Researcher: The target is a DUF1499 domain-containing protein from Gammaproteobacteria: MGILAGRRPKYLGARDGKLAPCSWKPNCVSSQSEGRHFIKPMQFNYEPSVAWAKLKAILGSMPGVNIVANDGFYLHAECSSSVLGFVDDLELLLIPEEKICHIRSAARLGLSDLGVNRKRANFIRQRFDQ

The starting antibody Fv, numbered sequentially along each chain, is: VH: QVQLQQSGPRLVRPSQTLSLTCAISGDSVSGKRIGISWIRQSPSRGLEWLGRTLIGDGIANYYAVSVKSRITVNPDTSRNQFTLQLNSVTPEDTALYYCARTALDLETDKVSFYWGQGTLVTVSS VL: QSALTQPASVSGSPGQSITISCTGTSSEVRRNNGVSWYQQHPDKAPKVLLYDDSKRPSGVSSRFSGSKSGNTASLTISGLQAEDQADYHCSSRLRPDLDVFGGGTKLTVL

This is the structural model for those sequences.
């Protein structure tokens, strides 16, 4: 067990329709943040269950992305490559009434992710919009 | 153009500390995620991962559970050197030790891999 | 490390295609963990052939290809050549503090 370096952060999860805020570090993007951390959420105009199934399929097709919690319209996936060992946490929270799926993607360790989490989030949204 | 040069003793007595250094030259860290790994190889165990140092805008170390109580990797990023220390060695630690560098260039999405030449370390009395 | 199982040896003739398997044997092995493949000639360091199941680094011949189905990854070498005679290893990162290697496969070119 990786104690501090490999443990899942306890602040992950959804509370009152919100994912955890990003810290000041440039290693986090969220559709519920403002400024430099902001990314667009996924939007849809069809059944939430269909959108959710599509999002899960996209994640299942991405190497190194492993869903580790899936409860209702919330999920948490751990993201890493086979050769680098950086672990990023990806969270999705679908709000059925708003037909929006919020996304948060953040590195566990290090100050900067050099844009990796923004790139991942944008890839997921682009695949979802297709 | 990236080169990993390993150095350290080839013979270590049981109960002593094995210390190996990996010096990396020709490396550009700007715009990259980098991992420096230590791997050893023996006839009885094959390839065995020992630890990893992740380098971005910060540093994080991970160690294999099998050696976690005895291992330290000491990064010296200003000299681009990484030193493996393995305490309380036994003959079971006899192996060919490698350091390896993996880098993801975030601009091009290309991944590069470089390995040191290997250092055969024998632990015997 | 028994989490990844490879055949001990495979053989083939020049020009043929061969496949080496790497199968996760533990319930802890996650299906989307990417697999890397290494070629190792005698007295040389391993060389990465593939990462993330099927991606080739620059300079690796397109004769090397990879796939994964379920918890079994496969390395395929097409157009087998004498210099392909080597040991082949697979690896996967199961957790940030756990990388595993398969036992290795000796390829003989007859």
């Amino acid at each position: 067990m990786g104690i501090l370096a490999g443990r899942r952060p306890k602040y992950l999860g959804a509370r009152d329709g919100k994912l955890a805020p990003c810290s000041w570090k440039p290693n986090c993007v969220s559709s519920q943040s403002e400024g430099r951390h902001f990314i667009k959420p996924m939007q849809f105009n069809y059944e939430p269950s269909v959108a959710w199934a599509k999002l899960k399929a996209i994640l299942g097709s991405m190497p190194g992305v492993n869903i580790v919690a899936n409860d209702g319209f919330y999920l948490h996936a751990e993201c890493s490559s086979s050769v680098l060992g950086f672990v990023d946490d990806l969270e999705l929270l679908l709000i059925p009434e708003e037909k929006i799926c919020h996304i948060r993607s953040a590195a566990r360790l290090g100050l900067s992710d050099l844009g990796v989490n923004r790139k991942r989030a944008n890839f997921i949204r682009q695949r979802f919009d297709q | 153009q990236v080169q990993l040069q390993q150095s350290g003793p080839r013979l270590v007595r049981p109960s002593q500390t094995l210390s190996l250094t990996c010096a990396i030259s020709g490396d550009s860290v700007s715009g990259k995620r980098i991992g420096i790994s230590w791997i050893r190889q023996s006839p009885s165990r094959g390839l065995e991962w020992l630890g990893r140092t992740l380098i971005g805008d910060g540093i994080a170390n991970y160690y294999a559970v099998s050696v976690k109580s005895r291992i330290t990797v000491n990064p010296d990023t200003s000299r681009n050197q990484f030193t493996l220390q393995l305490n309380s060695v036994t003959p079971e630690d006899t192996a060919l030790y490698y350091c390896a560098r993996t880098a993801l260039d975030l601009e091009t999405d290309k991944v590069s891999f470089y390995w040191g030449q290997g250092t055969l370390v024998t632990v015997s009395s | 490390q028994s989490a990844l199982t490879q055949p001990a040896s495979v053989s083939g003739s020049p020009g043929q295609s061969i496949t080496i398997s790497c199968t996760g044997t533990s319930s802890e092995v996650r299906r989307n963990n990417g697999v890397s493949w290494y070629q190792q000639h005698p007295d040389k360091a391993p060389k990465v052939l593939l990462y993330d199941d099927s991606k080739r680094p620059s300079g690796v011949s397109s004769r090397f290809s990879g796939s994964k189905s379920g918890n079994t990854a496969s390395l395929t070498i097409s157009g087998l050549q004498a210099e392909d005679q080597a040991d082949y290893h697979c690896s996967s990162r199961l957790r940030p503090d756990l990388d595993v290697f398969g036992g290795g496969t000796k390829l003989t070119v007859l």

What is the site like?

Modeller: All structures and binding effects here are computed, not measured. The site centres on target residues Ser81 to Phe86. The heavy chain covers their hydrophobic side chains, Val83, Leu84 and Phe86, while the light chain hydrogen-bonds to the two serines. Each variant is compared with the template, the best design so far.

Researcher: Heavy-chain Ile55 grazes target Phe86. Light-chain Arg93 hydrogen-bonds to the backbone of target Ser81 and Ser82 and lies against Val83, Leu84 and Gly85. Does heavy-chain I55Y with light-chain R93D retain, exceed or fall short of the starting design's binding?

Modeller: It is predicted to fall short, with no reliable placement on the target. A short, acidic aspartate probably cannot replace arginine's hydrogen bonds, but either mutation could be responsible.

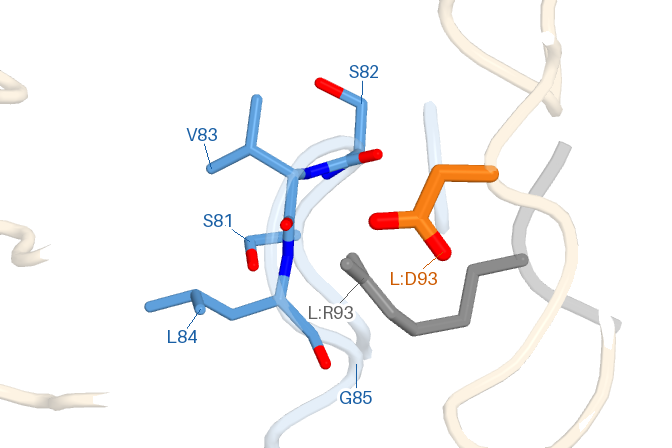
Light-chain R93D is shown beside target Ser81 to Gly85, with the old side chain gray, the new one orange and target residues blue. These views use one predicted model apiece and draw its polar contacts as dashes; the text goes by what most predictions agree on, which may be fewer bonds.

Researcher: Heavy-chain Arg33 rests on target Phe86 and forms a salt bridge with Asp88. Is the R33K variant the better binder?

Modeller: Yes, it is predicted better and becomes the template. Lysine keeps the Phe86 contact and trades the salt bridge for a hydrogen bond to the target Ser112 backbone. The pose shifts: heavy-chain Tyr62 gains target Gly6 and Val87, light-chain Asn32 gains target Pro63, and light-chain Arg93 loses target Leu84. The benefit may come from this overall reseating.

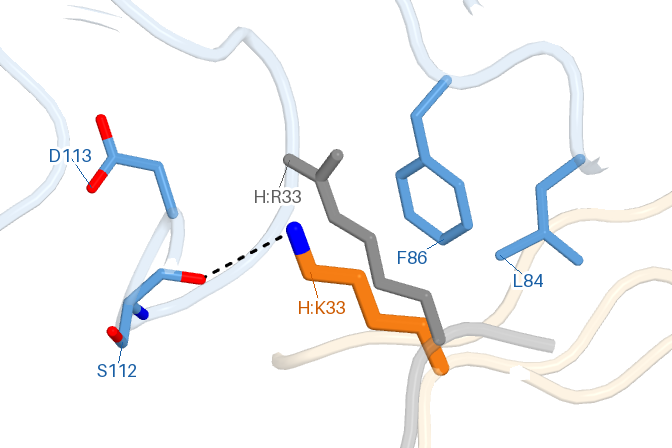
Heavy-chain R33K is shown near target Phe86 and Ser112, with the old binder laid onto the new pose.

Researcher: Heavy-chain Ile55 now brushes target Phe86 and Leu109. Does I55L make the association less stable?

Modeller: No, predicted stability is about the same, so the template stays. Leucine makes the same faint contacts, probably too peripheral for its branching to matter.

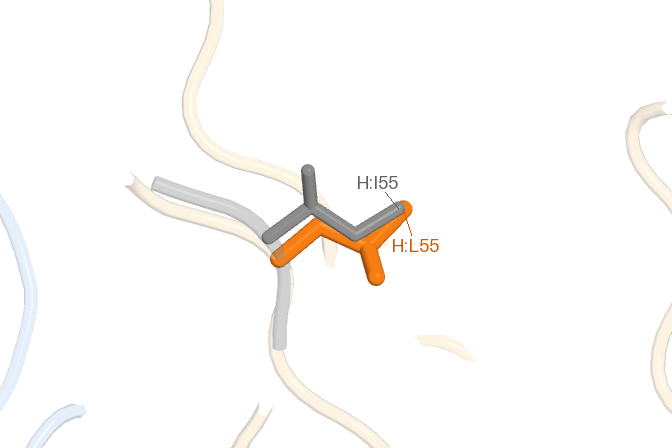
Heavy-chain I55L is shown, with no target residue close enough to draw.

Researcher: Heavy-chain Val111, in CDR-H3, sits against target Val83. Does V111L hurt or help binding?

Modeller: Neither, by prediction, and it is not kept. Leucine still meets Val83, and light-chain Arg93 adds a hydrogen bond to that residue's backbone. The extra carbon apparently reaches little new surface.

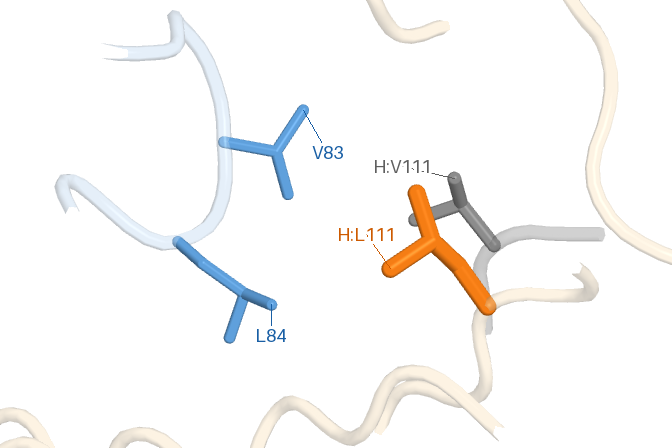
Heavy-chain V111L is shown with target Val83 and Leu84.

Researcher: Light-chain Pro96, in CDR-L3, touches target Val87. Would binding suffer with P96L?

Modeller: No, it is expected to hold steady. Leucine keeps Val87 and adds target Glu78, while light-chain Asn32 loses target Pro63. These changes may cancel, and proline stays.

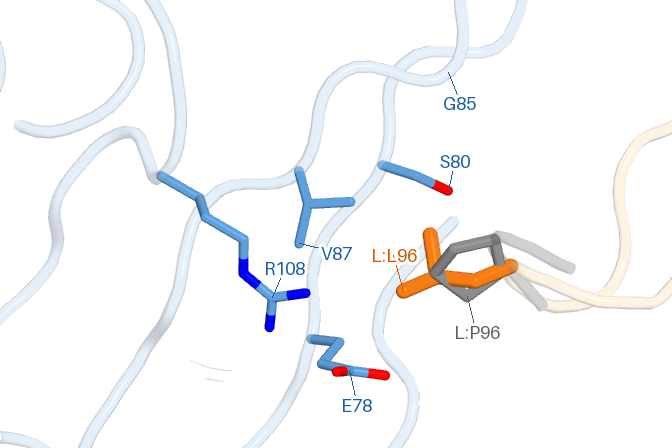
Light-chain P96L is shown near target Glu78, Val87 and Arg108.

Researcher: Heavy-chain Asp57, in CDR-H2, forms a salt bridge with target Lys25, hydrogen-bonds to the target Gly110 backbone, and contacts target Gly110 and Leu111. How does D57K compare with the template?

Modeller: Its predicted binding falls short, so aspartate stays. Lysine keeps only the packing against Gly110. Heavy-chain Leu54 gains target Gly85, but heavy-chain Phe113 loses target Val83. The likely cost is replacing a salt bridge with a positive charge near target Lys25.

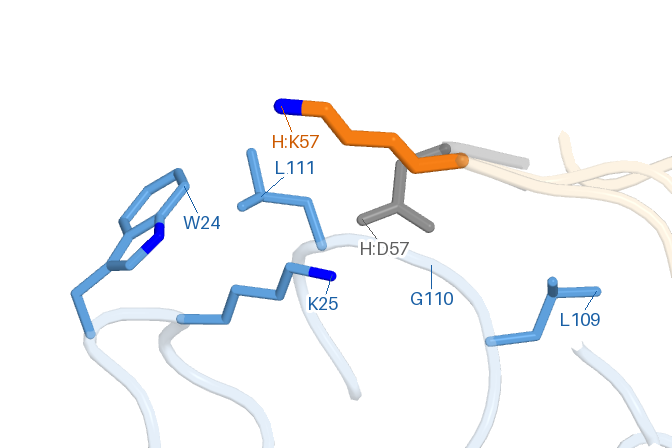
Heavy-chain D57K is shown with target Lys25, Gly110 and Leu111.

Researcher: Heavy-chain Leu106, in CDR-H3, leans on target Leu114. Is L106Y predicted to bind better?

Modeller: No, it is predicted comparable and is set aside. Tyrosine covers the same residue, and light-chain Asn32 loses target Pro63. Leucine seems large enough for this patch.

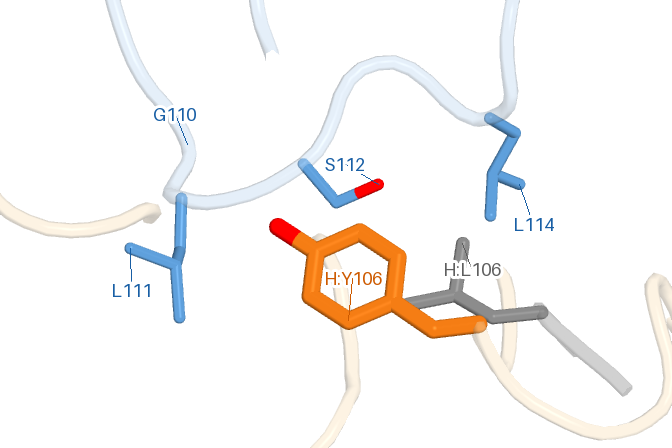
Heavy-chain L106Y is shown near target Leu111, Ser112 and Leu114.

Researcher: Heavy-chain Ile59, in CDR-H2, contacts target Met1. Does I59L destabilize the association?

Modeller: No, computed stability is about the same, and isoleucine stays. Leucine leaves Met1 and only skims target Leu4 and Leu109, which suggests that the Met1 contact contributes little.

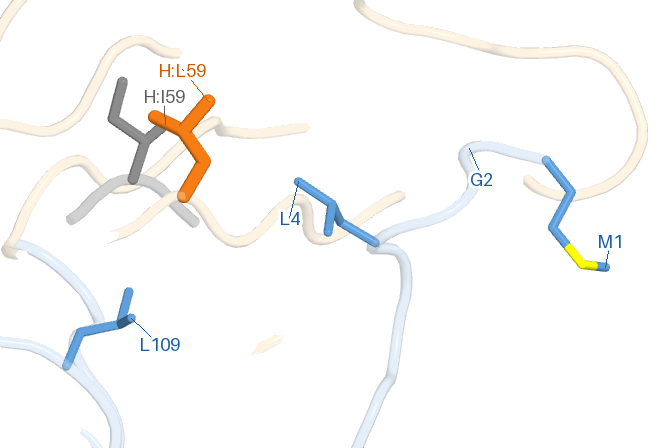
Heavy-chain I59L is shown with target Met1, Leu4 and Leu109.

Researcher: Heavy-chain Ile34, in CDR-H1, scarcely reaches target Leu84 and Phe86. Does I34V help or hurt?

Modeller: Neither, in the predictions, so the template stands. Valine is similarly marginal, and heavy-chain Leu54 picks up target Gly85. The missing methyl group probably does little at the interface.

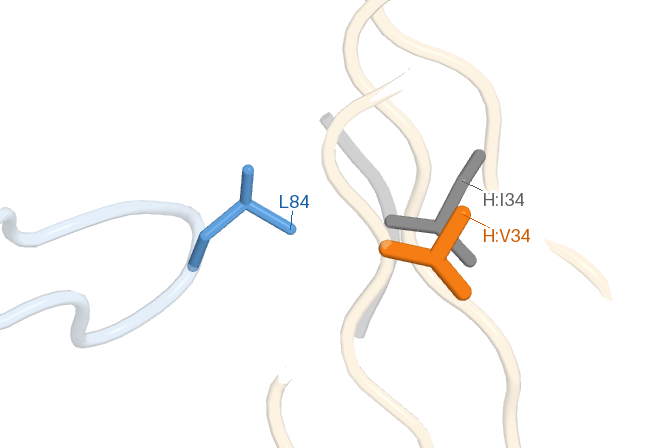
Heavy-chain I34V is shown beside target Leu84.

Researcher: Light-chain Gly34, in CDR-L1, lightly touches target Ser82. If G34P were made, would binding suffer?

Modeller: No, modelled binding holds steady, and glycine stays. Proline fits against target Pro63 and Ser82, heavy-chain Leu54 gains target Leu84 and Gly85, and light-chain Arg95 gains target Asn66. The contacts do not explain why no benefit follows.

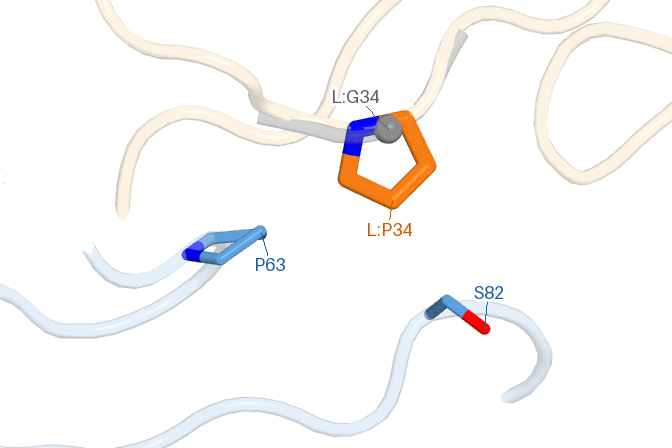
Light-chain G34P is shown with target Pro63 and Ser82.

Researcher: Heavy-chain Leu54 lies against target Phe86, while heavy-chain Asp57 engages target Lys25, Gly110 and Leu111. Does L54S with D57I retain, exceed or fall short of the template's binding?

Modeller: It is predicted to fall far short and is dropped. No dependable bound arrangement emerges. Serine plausibly gives up hydrophobic packing, and isoleucine cannot form the salt bridge, but their shares of the loss cannot be separated.

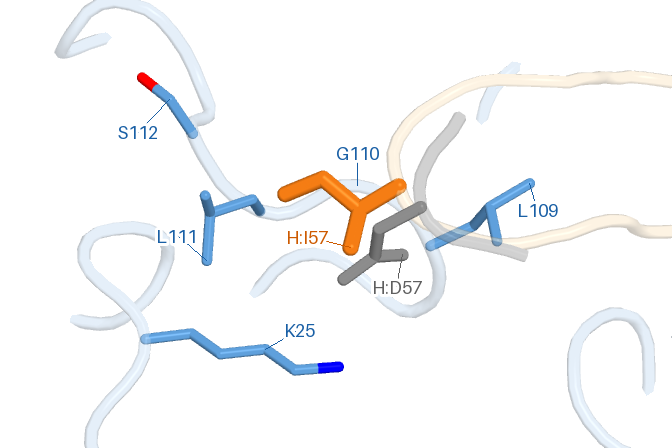
Heavy-chain D57I is shown near target Lys25, Gly110 and Leu111, with the variant laid onto the template's pose.

Researcher: Returning to heavy-chain Val111, against target Val83, is V111I the better binder?

Modeller: No, it is predicted comparable and is not adopted. Isoleucine still meets Val83, light-chain Arg93 hydrogen-bonds to that residue's backbone, and heavy-chain Leu54 gains target Gly85. As with leucine, one more carbon seems to offer little.

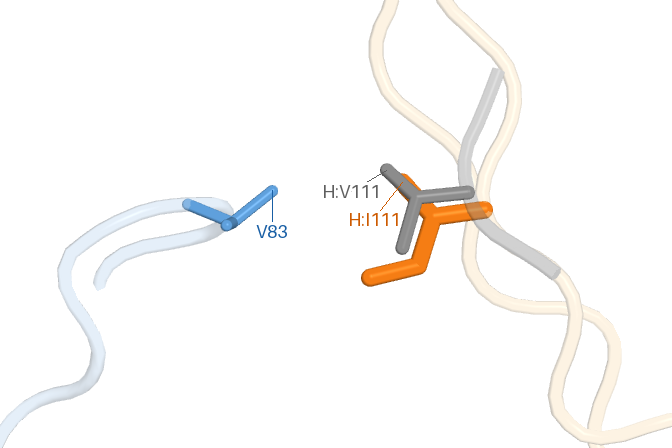
Heavy-chain V111I is shown beside target Val83.

Researcher: Light-chain Arg93 hydrogen-bonds to the backbone of target Ser81 and Ser82 and touches Gly85, while light-chain Arg95 grazes target Asn66. Does R93K with R95I make the association less stable?

Modeller: Yes, it is computed to be less stable, so both arginines stay. Lysine contacts target Ser82, Leu84 and Gly85 but keeps only the Ser82 hydrogen bond, and isoleucine finds no lasting contact. The pose shifts, parting heavy-chain Tyr62 from target Val87 and light-chain Asn32 from target Pro63. Arginine's branched head may bridge two backbone sites better than lysine can, although neither mutation is tested alone.

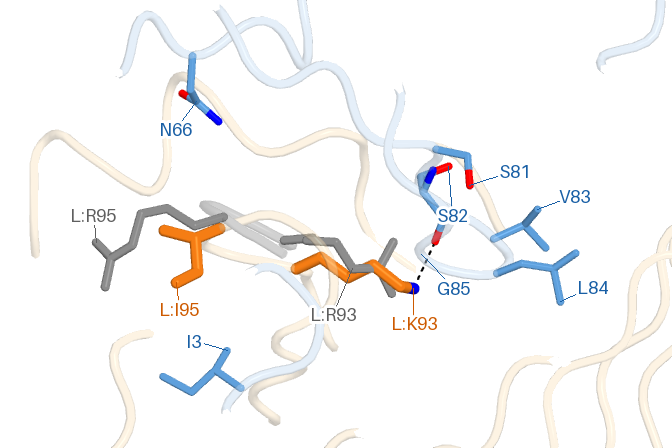
Light-chain R93K and R95I are shown with target Asn66 and Ser81 to Gly85.

Researcher: Heavy-chain Gly35, in CDR-H1, just reaches target Leu84, and heavy-chain Val111 rests on target Val83. Does G35A with V111Y hurt or help?

Modeller: It helps predicted binding, and this variant becomes the template. Alanine packs against target Leu84, and tyrosine spans Val83 and Leu84. Heavy-chain Leu54 gains target Gly85 and heavy-chain Tyr62 hydrogen-bonds to target Arg108, though heavy-chain Asp57 loses its hydrogen bond to target Gly110. Fuller burial of Leu84 is a plausible reason, but neither mutation can take sole credit.

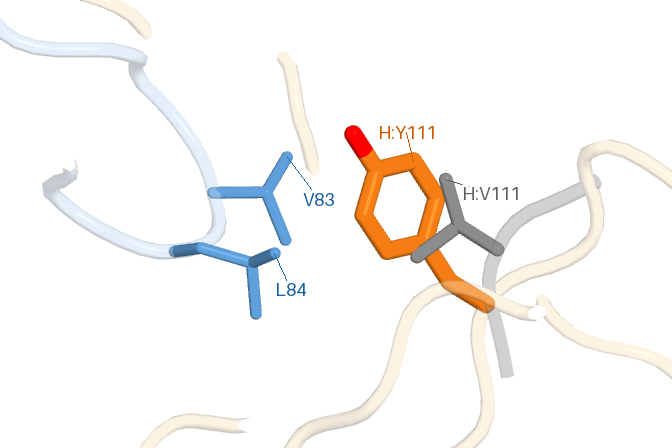
Heavy-chain V111Y is shown with target Val83 and Leu84.

Researcher: In this template, light-chain Asn32, in CDR-L1, brushes target Ser61 and Pro63. Would binding suffer with N32L?

Modeller: No, it is predicted to improve, and the mutation is kept. Leucine itself only skims Pro63, so its own contacts do not explain the gain. The effect may be indirect: heavy-chain Arg52 meets target Gly85, heavy-chain Asp57 regains its hydrogen bond to target Gly110, and heavy-chain Ile59 forms a backbone-to-backbone hydrogen bond with target Ala5.

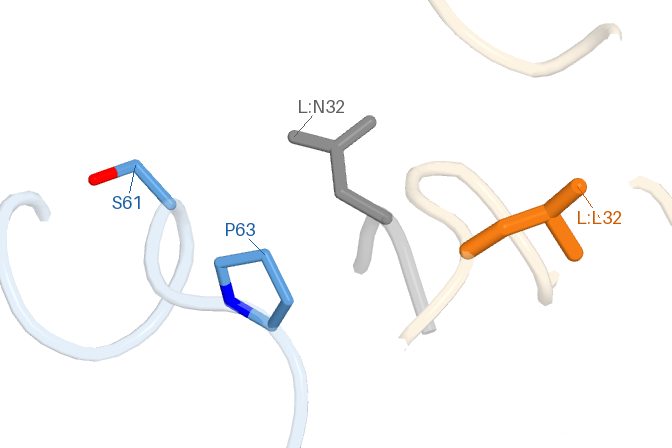
Light-chain N32L is shown with target Ser61 and Pro63.

Researcher: Which design is best overall?

Modeller: The one carrying heavy-chain R33K, G35A and V111Y with light-chain N32L. It is predicted to bind far better than the start, with moderate confidence in its interface: VH: QVQLQQSGPRLVRPSQTLSLTCAISGDSVSGKKIAISWIRQSPSRGLEWLGRTLIGDGIANYYAVSVKSRITVNPDTSRNQFTLQLNSVTPEDTALYYCARTALDLETDKYSFYWGQGTLVTVSS VL: QSALTQPASVSGSPGQSITISCTGTSSEVRRLNGVSWYQQHPDKAPKVLLYDDSKRPSGVSSRFSGSKSGNTASLTISGLQAEDQADYHCSSRLRPDLDVFGGGTKLTVL

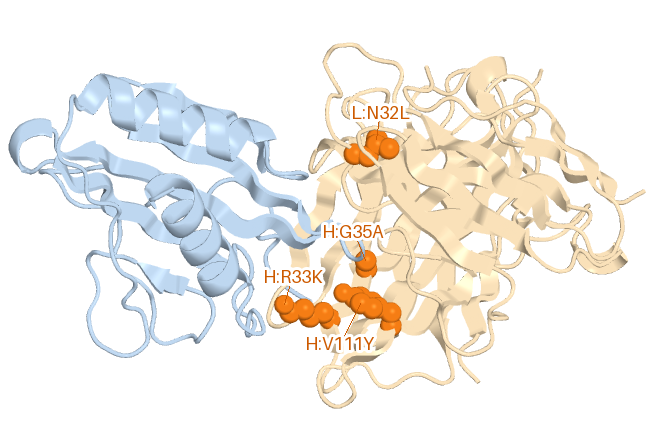
The final complex is shown with the target pale blue, the binder pale orange and side chains that differ from the start as orange spheres.

Researcher: What does this target want from a binder?

Modeller: The predictions favor close hydrophobic cover of target Val83, Leu84 and Phe86. Heavy-chain Leu54 and Phe113 contribute, as does the pairing of a small alanine at heavy-chain 35 with an aromatic tyrosine at heavy-chain 111.

Around that core, they favor specific polar partners: heavy-chain Lys33 for the target Ser112 backbone, acidic heavy-chain Asp57 for target Lys25, and light-chain Arg93 for the backbone of target Ser81 and Ser82. At the rim, leucine is preferred to asparagine at light-chain 32.

They disfavor a positive charge at heavy-chain 57 and, on evidence from paired mutations only, replacing light-chain Arg93 or making heavy-chain 54 small and polar. Swaps among similar aliphatic side chains leave predicted binding about level, and extra contacts alone do not guarantee a gain.